A loop proline, flanked by a histidine and a serine, marked the site examined here on the bacterial epoxyqueuosine reductase QueH. The binder was a 65-residue helical minibinder. All structures and binding outcomes were computed predictions, not laboratory measurements.

Target sequence: MRILLHICCGVCAASVVERLRQEGYEVTGFFFNPNIHPSQEYERRLEVARQVAKRLNFPLKVGPYRPKEWLKETLPLRNEPEGGERCRVCFRLRLAETYHKLFELGGEVFTTTLTVSPHKSAQVINQIGREIGGERFLERDFKKRDGFKRSIELAKSWGLYRQDYCGCIYSLKERRKRSERRKEGM

Starting binder: NRLRERVDRLDDELEDAEDEAFQRLKATVLLGEDDPAFQRADRDYDRALRRHAAVSALRARVYSQ

This is the structural model for those sequences.
């Protein structure tokens, strides 16, 4: 069965591709992440995804970079907490485009590497995927069985760049708070 | 070495300019697509993105030497 894998991050994809192949899927990757800013970080993460695709020998398709569309959809929700409604809009944008490309790219079902992250709710992501694609969306929690740890081990052995935030401008603000900046209300 | 340093510096400068243009776009996006301030910020961001991409491609060629 052919599966289209939305790739949020090449490092995350490493363990996910291994697992999907063990389950009998033929994997094509799809890189579509309009949330990543600035564009140099986007290109850096895309290059990691290409390196993983080469090492694991799966096709990688690259969607358009659409940061302005992402900004229009997320800015009204700028004050929402991380993991809340703003992130749900972001997941929906990425999964909807993956479903939109599903048959064009030769997939029968689709899934996402988003559930590898220990900071993201697999339940929320899978609900959004089901709403978009119904029976075409393969619900998985890829952080199970040490999926994140396995991806990190592979990335280290390959010398890959490892990202330290989700890539969006709102997540970068949260990192700055950890490094001594305090924000008073609002 | 010196060529790499120059192109790295230029790439850093254009990354900063792209971010500044994105911040101006962010400041105007809720004004609407017909607002002149948004339209200017939108064009400026597209220009900054193209300039940065061109220098990033140049940097890649310099590092392949």
């Amino acid at each position: 069965m052919r599966i289209l894998l939305h790739i949020c991050c090449g490092v995350c994809a490493a363990s996910v591709v291994e697992r999907l192949r063990q389950e009998g899927y033929e994997v094509t990757g799809f890189f579509f992440n309009p949330n990543i800013h600035p564009s140099q970080e986007y290109e850096r993460r895309l290059e990691v995804a290409r390196q993983v695709a080469k090492r694991l020998n799966f096709p990688l398709k690259v969607g358009p970079y659409r940061p302005k569309e992402w900004l229009k959809e997320t800015l009204p929700l700028r004050n929402e907490p991380e993991g809340g409604e703003r992130c749900r809009v972001c997941f929906r944008l990425r999964l909807a485009e993956t479903y939109h490309k599903l048959f064009e790219l030769g997939g029968e079902v689709f899934t996402t590497t988003l559930t590898v992250s220990p900071h993201k709710s697999a339940q929320v992501i899978n609900q959004i995927g089901r709403e978009i694609g119904g029976e075409r969306f393969l619900e998985r929690d890829f952080k199970k069985r040490d999926g994140f740890k396995r991806s990190i081990e592979l990335a280290k052995s390959w010398g890959l760049y490892r990202q330290d935030y989700c890539g969006c401008i709102y997540s970068l603000k949260e990192r700055r708070k950890r490094s001594e900046r305090r924000k008073e209300g609002m | 070495n010196r060529l790499r340093e120059r192109v790295d510096r230029l790439d850093d400068e254009l990354e900063d300019a792209e971010d500044e243009a994105f911040q101006r776009l962010k400041a105007t996006v809720l004004l609407g697509e017909d607002d002149p301030a948004f339209q200017r910020a939108d064009r400026d961001y597209d220009r900054a993105l193209r300039r940065h991409a061109a220098v990033s491609a140049l940097r890649a060629r310099v590092y392949s030497q």

Each trial was compared with the baseline, meaning the best design up to that point. The starting binder could not be placed reliably on the target.

Trial 1 changed binder glutamate 18 to leucine in helix 1 and aspartate 46 to glutamate in helix 2, neither of which had assignable contacts. The variant ranked worse and was dropped. Its placement was also uncertain, leaving no structural explanation.

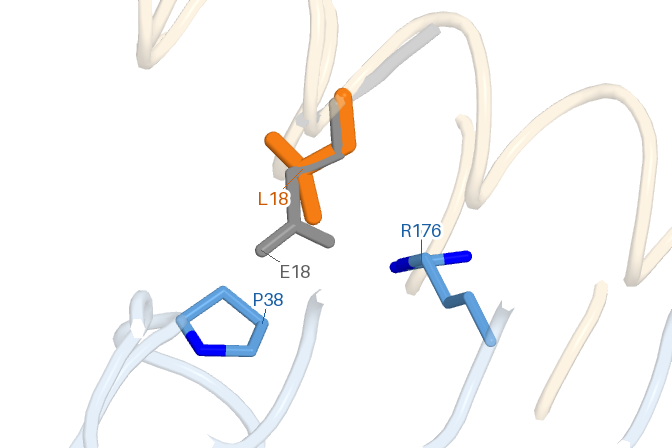
Glutamate 18 to leucine near target Pro38 and Arg176, with the old binder laid onto the new pose (old side chain gray, new orange, target residues blue). Throughout, dashed lines are the polar contacts of just the one model drawn; the text goes by what most predictions agree on, which may be fewer bonds.

Trial 2 changed serine 56 to arginine in helix 2, again with no known contacts beforehand. Predicted affinity rose, and this became the baseline. The binder now had a credible position, with Arg56 hydrogen-bonded to target Ser39. The longer side chain probably reached a partner that serine could not.

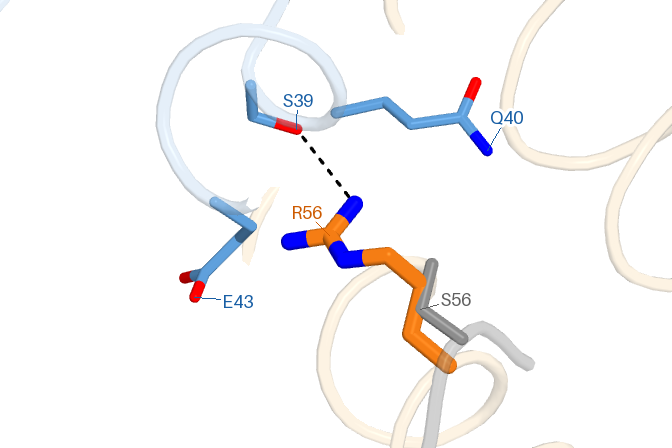
Serine 56 to arginine, with target Ser39, Gln40 and Glu43.

Trial 3 changed leucine 25 to tryptophan and lysine 26 to proline, both in helix 1. Leu25 had rested against target Lys68 and Leu71, and Lys26 against Leu71 and Leu75, near the like charge of target Lys173. The calculation strongly disfavored the pair, and the binder lost its defined placement. Proline may have disrupted the helix, or tryptophan may have crowded the interface.

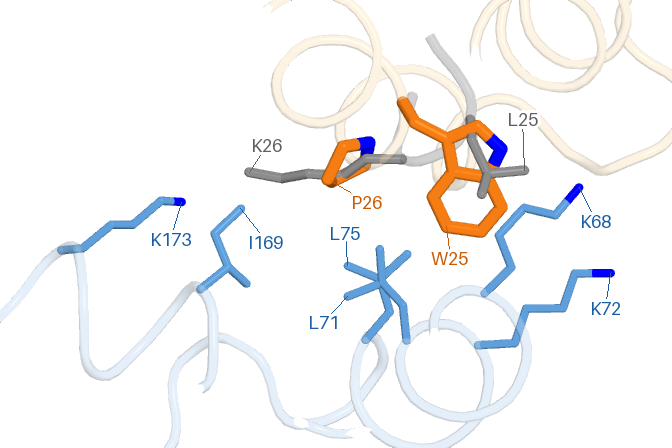
Leucine 25 to tryptophan and lysine 26 to proline, with target Lys68, Leu71, Leu75 and Lys173.

Trial 4 changed aspartate 16 to glutamate and aspartate 19 to isoleucine in helix 1. Asp16 had lacked a consistent partner, and Asp19 had only grazed target His37. Predicted affinity rose sharply, so both substitutions were kept. Glu16 formed a salt bridge with target Arg176, and Ile19 settled against Pro38, suggesting benefits from both a longer acid and a nonpolar partner for the proline ring. Binder Asp11, Glu15 and Glu18 also picked up target Gln40, Pro38 and Ser39, respectively, while binder Val29 and Leu30 left target Leu71 and Pro76.

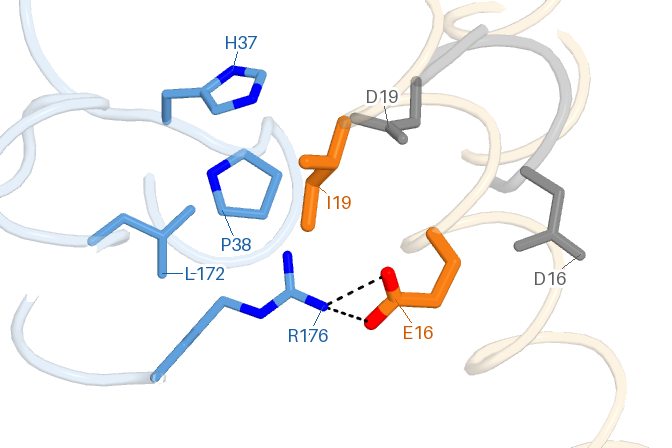
Aspartate 16 to glutamate and aspartate 19 to isoleucine, with target His37, Pro38, Leu172 and Arg176.

Trial 5 changed aspartate 11 to valine and glutamate 15 to tyrosine in the same helix. Asp11 had hydrogen-bonded to target Gln40, and Glu15 had lain against Pro38. The variant was superior by the score and became the baseline. Val11 only brushed Gln40, but Tyr15 covered both Pro38 and Gln40. In the binder's helix 2, His52 gained a hydrogen bond to target Gln40, and Arg56 a salt bridge with Glu43. Aromatic rings often pair well with proline, although removing two acids near target Glu43 could also have helped.

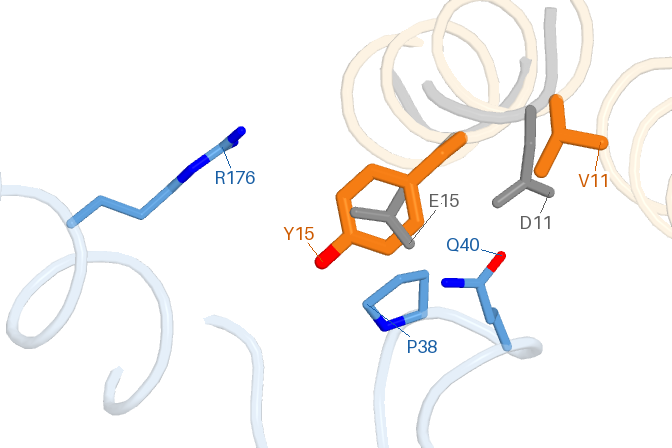
Aspartate 11 to valine and glutamate 15 to tyrosine, with target Pro38, Gln40 and Arg176.

Trial 6 changed isoleucine 19 to phenylalanine, at a position then touching target Pro38 and Leu172. This ranked far worse. The ring contacted Leu172 and Arg176 but missed Pro38, and binder Lys26 lost target Tyr170. Hydrophobicity alone was apparently insufficient, and the smaller, branched shape seemed to fit better.

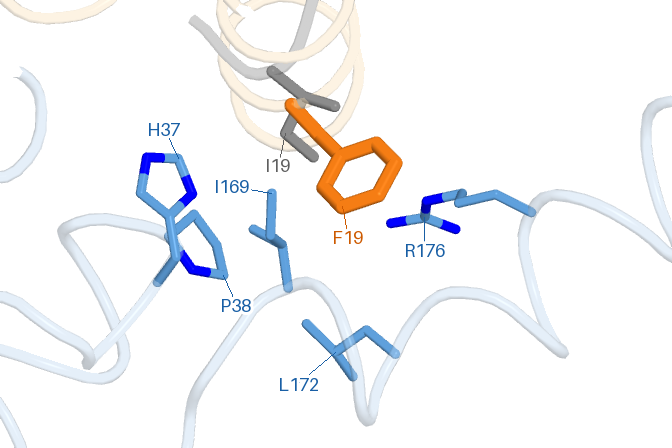
Isoleucine 19 to phenylalanine, with target Pro38, Leu172 and Arg176.

Trial 7 changed isoleucine 19 to aspartate, returning the starting residue to the spot beside target Pro38 and Leu172. Predicted affinity fell. Asp19 hydrogen-bonded to target His37 but made neither nonpolar contact. The salt bridge from binder Glu16 disappeared, as did the contacts of binder Phe22 with Pro67 and binder Lys26 with Tyr170. This single substitution supported a contribution from Ile19 itself, probably through packing that also held its neighbors in place.

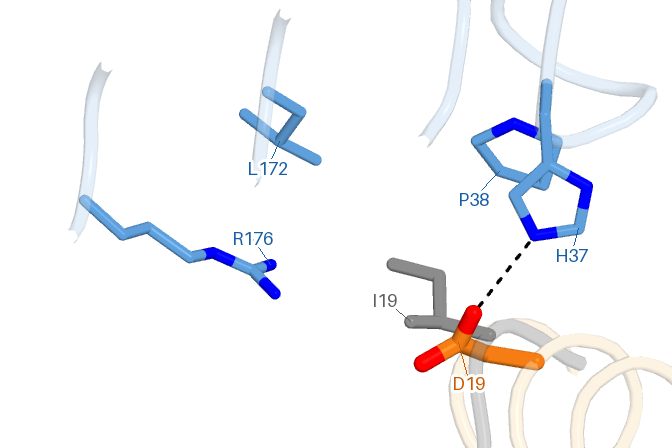
Isoleucine 19 to aspartate, with target His37, Pro38, Leu172 and Arg176.

Trial 8 changed tyrosine 15 to leucine and leucine 30 to phenylalanine in helix 1. Tyr15 had contacted target Pro38 and Gln40, and Leu30 had met Leu75. The ranking was essentially unchanged, so the baseline stayed. Leu15 kept only Pro38, Phe30 found no lasting partner, and binder Ile19 lost target Leu172. Covering Pro38 may have mattered more than having an aromatic ring, unless the substitutions offset each other.

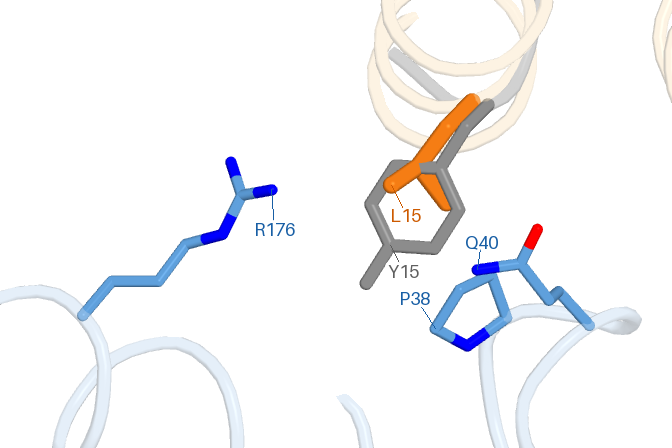
Tyrosine 15 to leucine, with target Pro38, Gln40 and Arg176.

Trial 9 changed glutamate 33 to asparagine in the binder's loop and arginine 56 to lysine. Glu33 had formed a salt bridge with target Lys72, while Arg56 had engaged Ser39, Gln40 and Glu43. The pair was predicted to diminish binding greatly, and no dependable arrangement remained. Disturbing charge pairs at both ends of the interface was a plausible cause, but this trial could not apportion the loss.

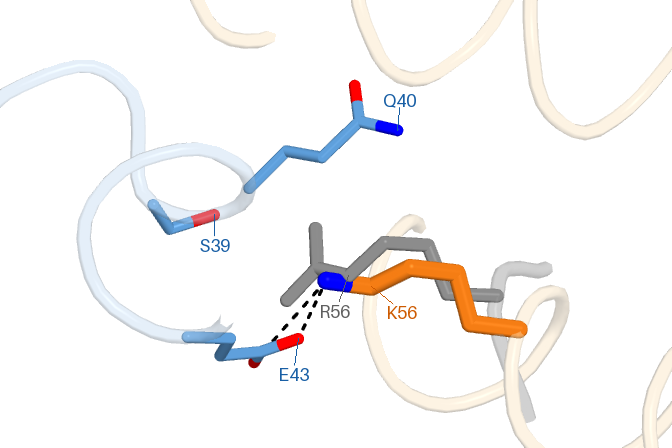
Arginine 56 to lysine, with target Ser39, Gln40 and Glu43.

Trial 10 changed lysine 26 to leucine, where the lysine had stretched across target Leu71, Leu75, Ile169 and Tyr170. Predicted affinity held about level, and the substitution was not kept. Leu26 retained all but Ile169, which binder Gln23 picked up, and binder Phe22 gained target Trp70. The lysine had probably contributed mainly through its hydrocarbon stem, a role leucine could share.

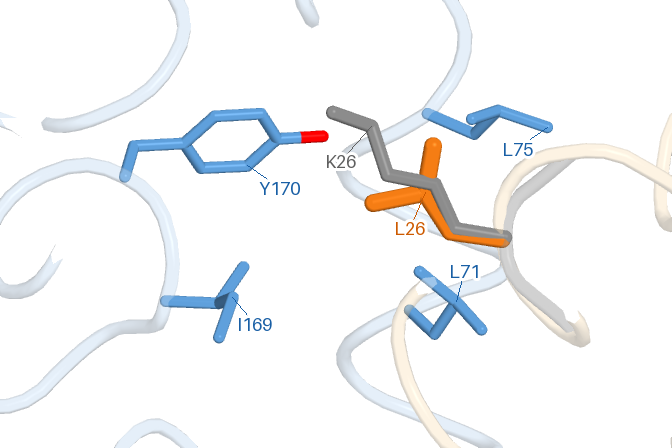
Lysine 26 to leucine, with target Leu71, Leu75, Ile169 and Tyr170.

Trial 11 changed glutamate 18 to arginine and glutamate 33 to aspartate. Glu18 had sat against target Pro38 and Ser39, hydrogen-bonding to the serine's backbone and side chain, while Glu33 had paired with Lys72. The variant was far inferior by the score and could not be positioned with confidence. Arginine could not replace glutamate as a hydrogen-bond acceptor, and aspartate may have fallen short of Lys72. Either might have explained the loss.

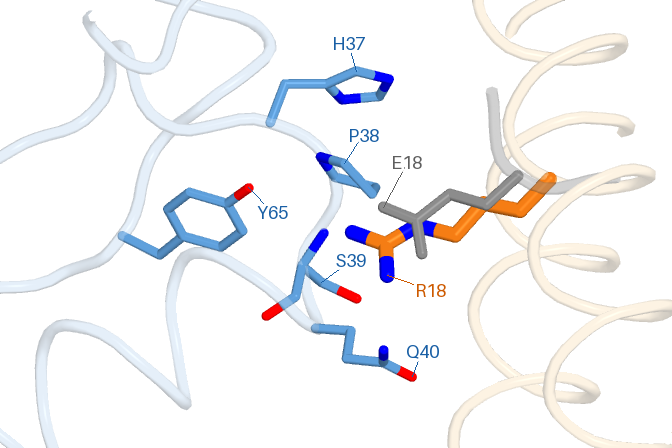
Glutamate 18 to arginine near target Pro38, Ser39 and Gln40, with the variant laid onto the earlier design's pose.

Trial 12 changed glutamate 18 to histidine and arginine 56 to threonine. Both old residues had hydrogen-bonded to target Ser39. Predicted affinity fell steeply, and the binding geometry became uncertain. The replacements probably could not sustain the polar network around that serine, though their separate effects were unresolved.

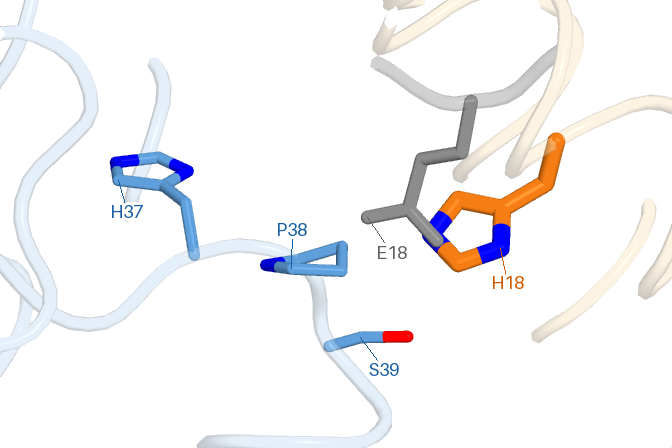
Glutamate 18 to histidine, with target His37, Pro38 and Ser39.

Trial 13 changed arginine 56 to lysine alone, at the contact with target Ser39, Gln40 and Glu43. It ranked far worse, again without a trustworthy placement. This substitution could therefore have sufficed for the loss in trial 9. Since lysine preserved the charge, the likely requirement was arginine's flat guanidinium group, which can donate hydrogen bonds in several directions.

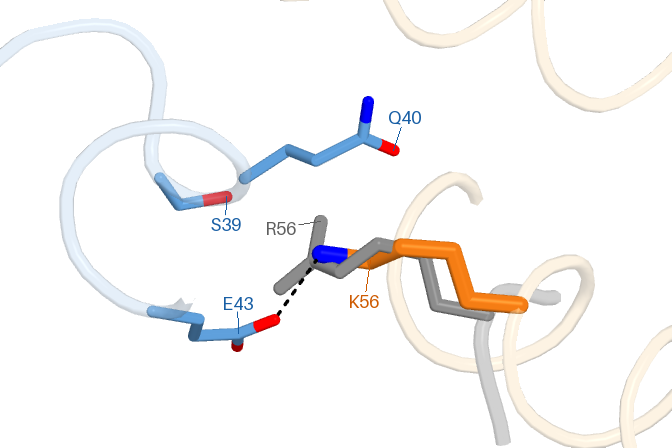
Arginine 56 to lysine, shown beside target Ser39, Gln40 and Glu43.

Trial 14 changed aspartate 46 to tryptophan and arginine 59 to asparagine in helix 2. Asp46 had formed a salt bridge with target Lys68, and Arg59 had made only glancing contact with Gln40. The variant was heavily disfavored by the calculation. Trp46 lay against target Pro67, Lys68 and Leu71, Asn59 had no stable partner, and the binder shifted. Its Phe22, Val29 and Leu30 gained target Pro38, Tyr170 and Arg78, respectively, but its Tyr15 and Glu18 left Pro38, and Glu16 lost its salt bridge. The bulky ring may have gained local packing at the expense of the overall fit.

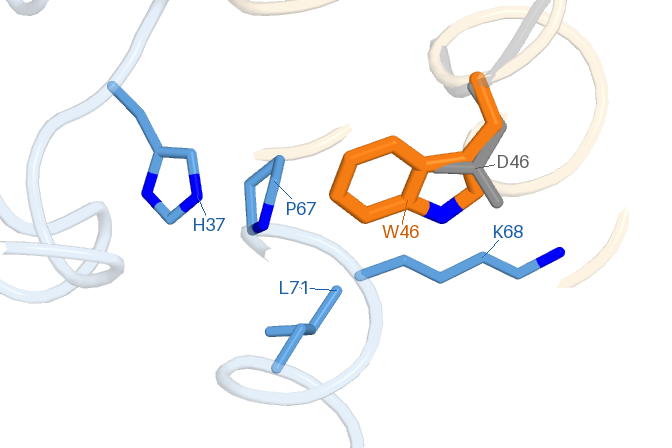
Aspartate 46 to tryptophan near target Pro67, Lys68 and Leu71, with the old binder laid onto the new pose.

Trial 15 changed tyrosine 15 to tryptophan and leucine 25 to phenylalanine. Tyr15 had covered target Pro38 and Gln40, and Leu25 had met Lys68 and Leu71. Predicted affinity fell a long way. Both new rings kept those partners, although binder Lys26 lost target Tyr170 and binder Val29 lost Leu71. Extra bulk may have loosened nearby packing, but the contacts did not fully explain so large a drop.

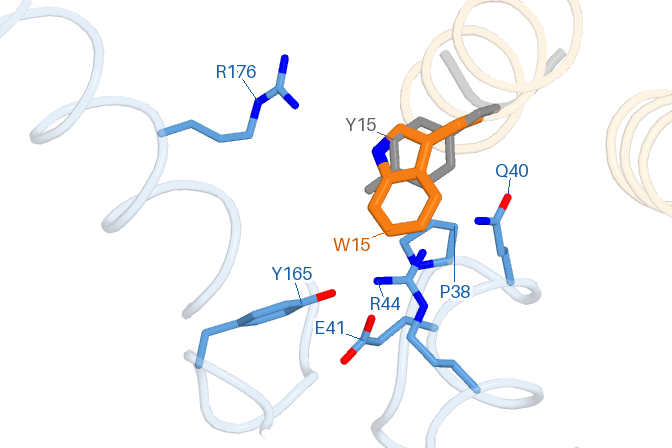
Tyrosine 15 to tryptophan, with target Pro38, Gln40 and Arg176.

Trial 16 changed tyrosine 15 to phenylalanine and leucine 25 to glutamate, at those same contacts. It ranked far worse than the baseline. Phe15 retained target Pro38 and Gln40, whereas Glu25 kept only Leu71, and binder Val29 lost Leu71 and Leu75. Placing a charge against a nonpolar patch seemed the likelier cause, though loss of the tyrosine hydroxyl could not be excluded.

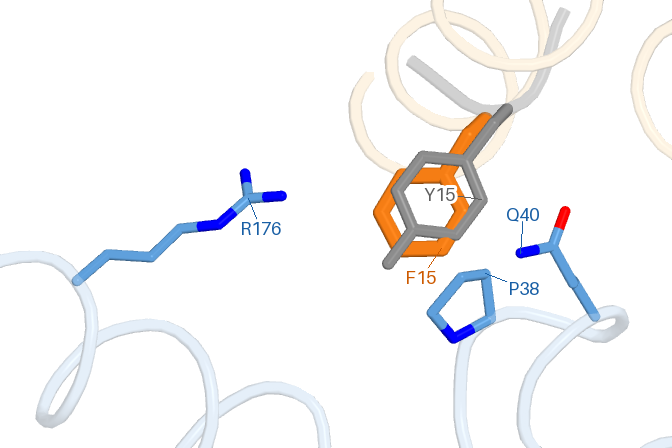
Tyrosine 15 to phenylalanine, with target Pro38, Gln40 and Arg176.

The best design overall came from trial 5 and carried Val11, Tyr15, Glu16, Ile19 and Arg56. It ranked far better than the start, with a confidently predicted interface.

Final binder: NRLRERVDRLVDELYEAEIEAFQRLKATVLLGEDDPAFQRADRDYDRALRRHAAVRALRARVYSQ

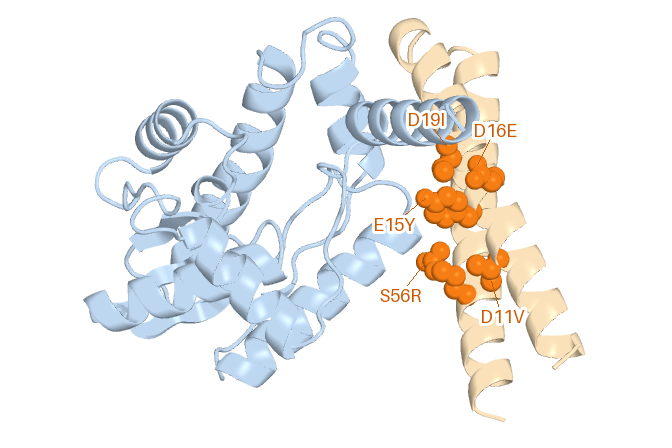
The final complex, with the target pale blue, the binder pale orange and side chains that differ from the start as orange spheres.

For this target, the predictions favored polar anchors beside closely fitted nonpolar packing. The clearest preferences were arginine at binder position 56, facing target Ser39, Gln40 and Glu43, and isoleucine at 19, against Pro38 and Leu172. Paired substitutions also suggested glutamate at 18 to accept hydrogen bonds from Ser39, and tyrosine or leucine at 15 to cover Pro38.

Binder Phe22, Leu25, Lys26 and Val29 covered the patch around target Leu71, with leucine tolerated at 26. Acids at binder positions 16, 33, 42 and 46 met target Arg176, Lys72 and Lys68, although none was tested alone. The predictions disfavored lysine at 56 and phenylalanine or aspartate at 19. With less certainty about individual blame, they also argued against bulky or charged residues at 25, proline at 26 and tryptophan at 46.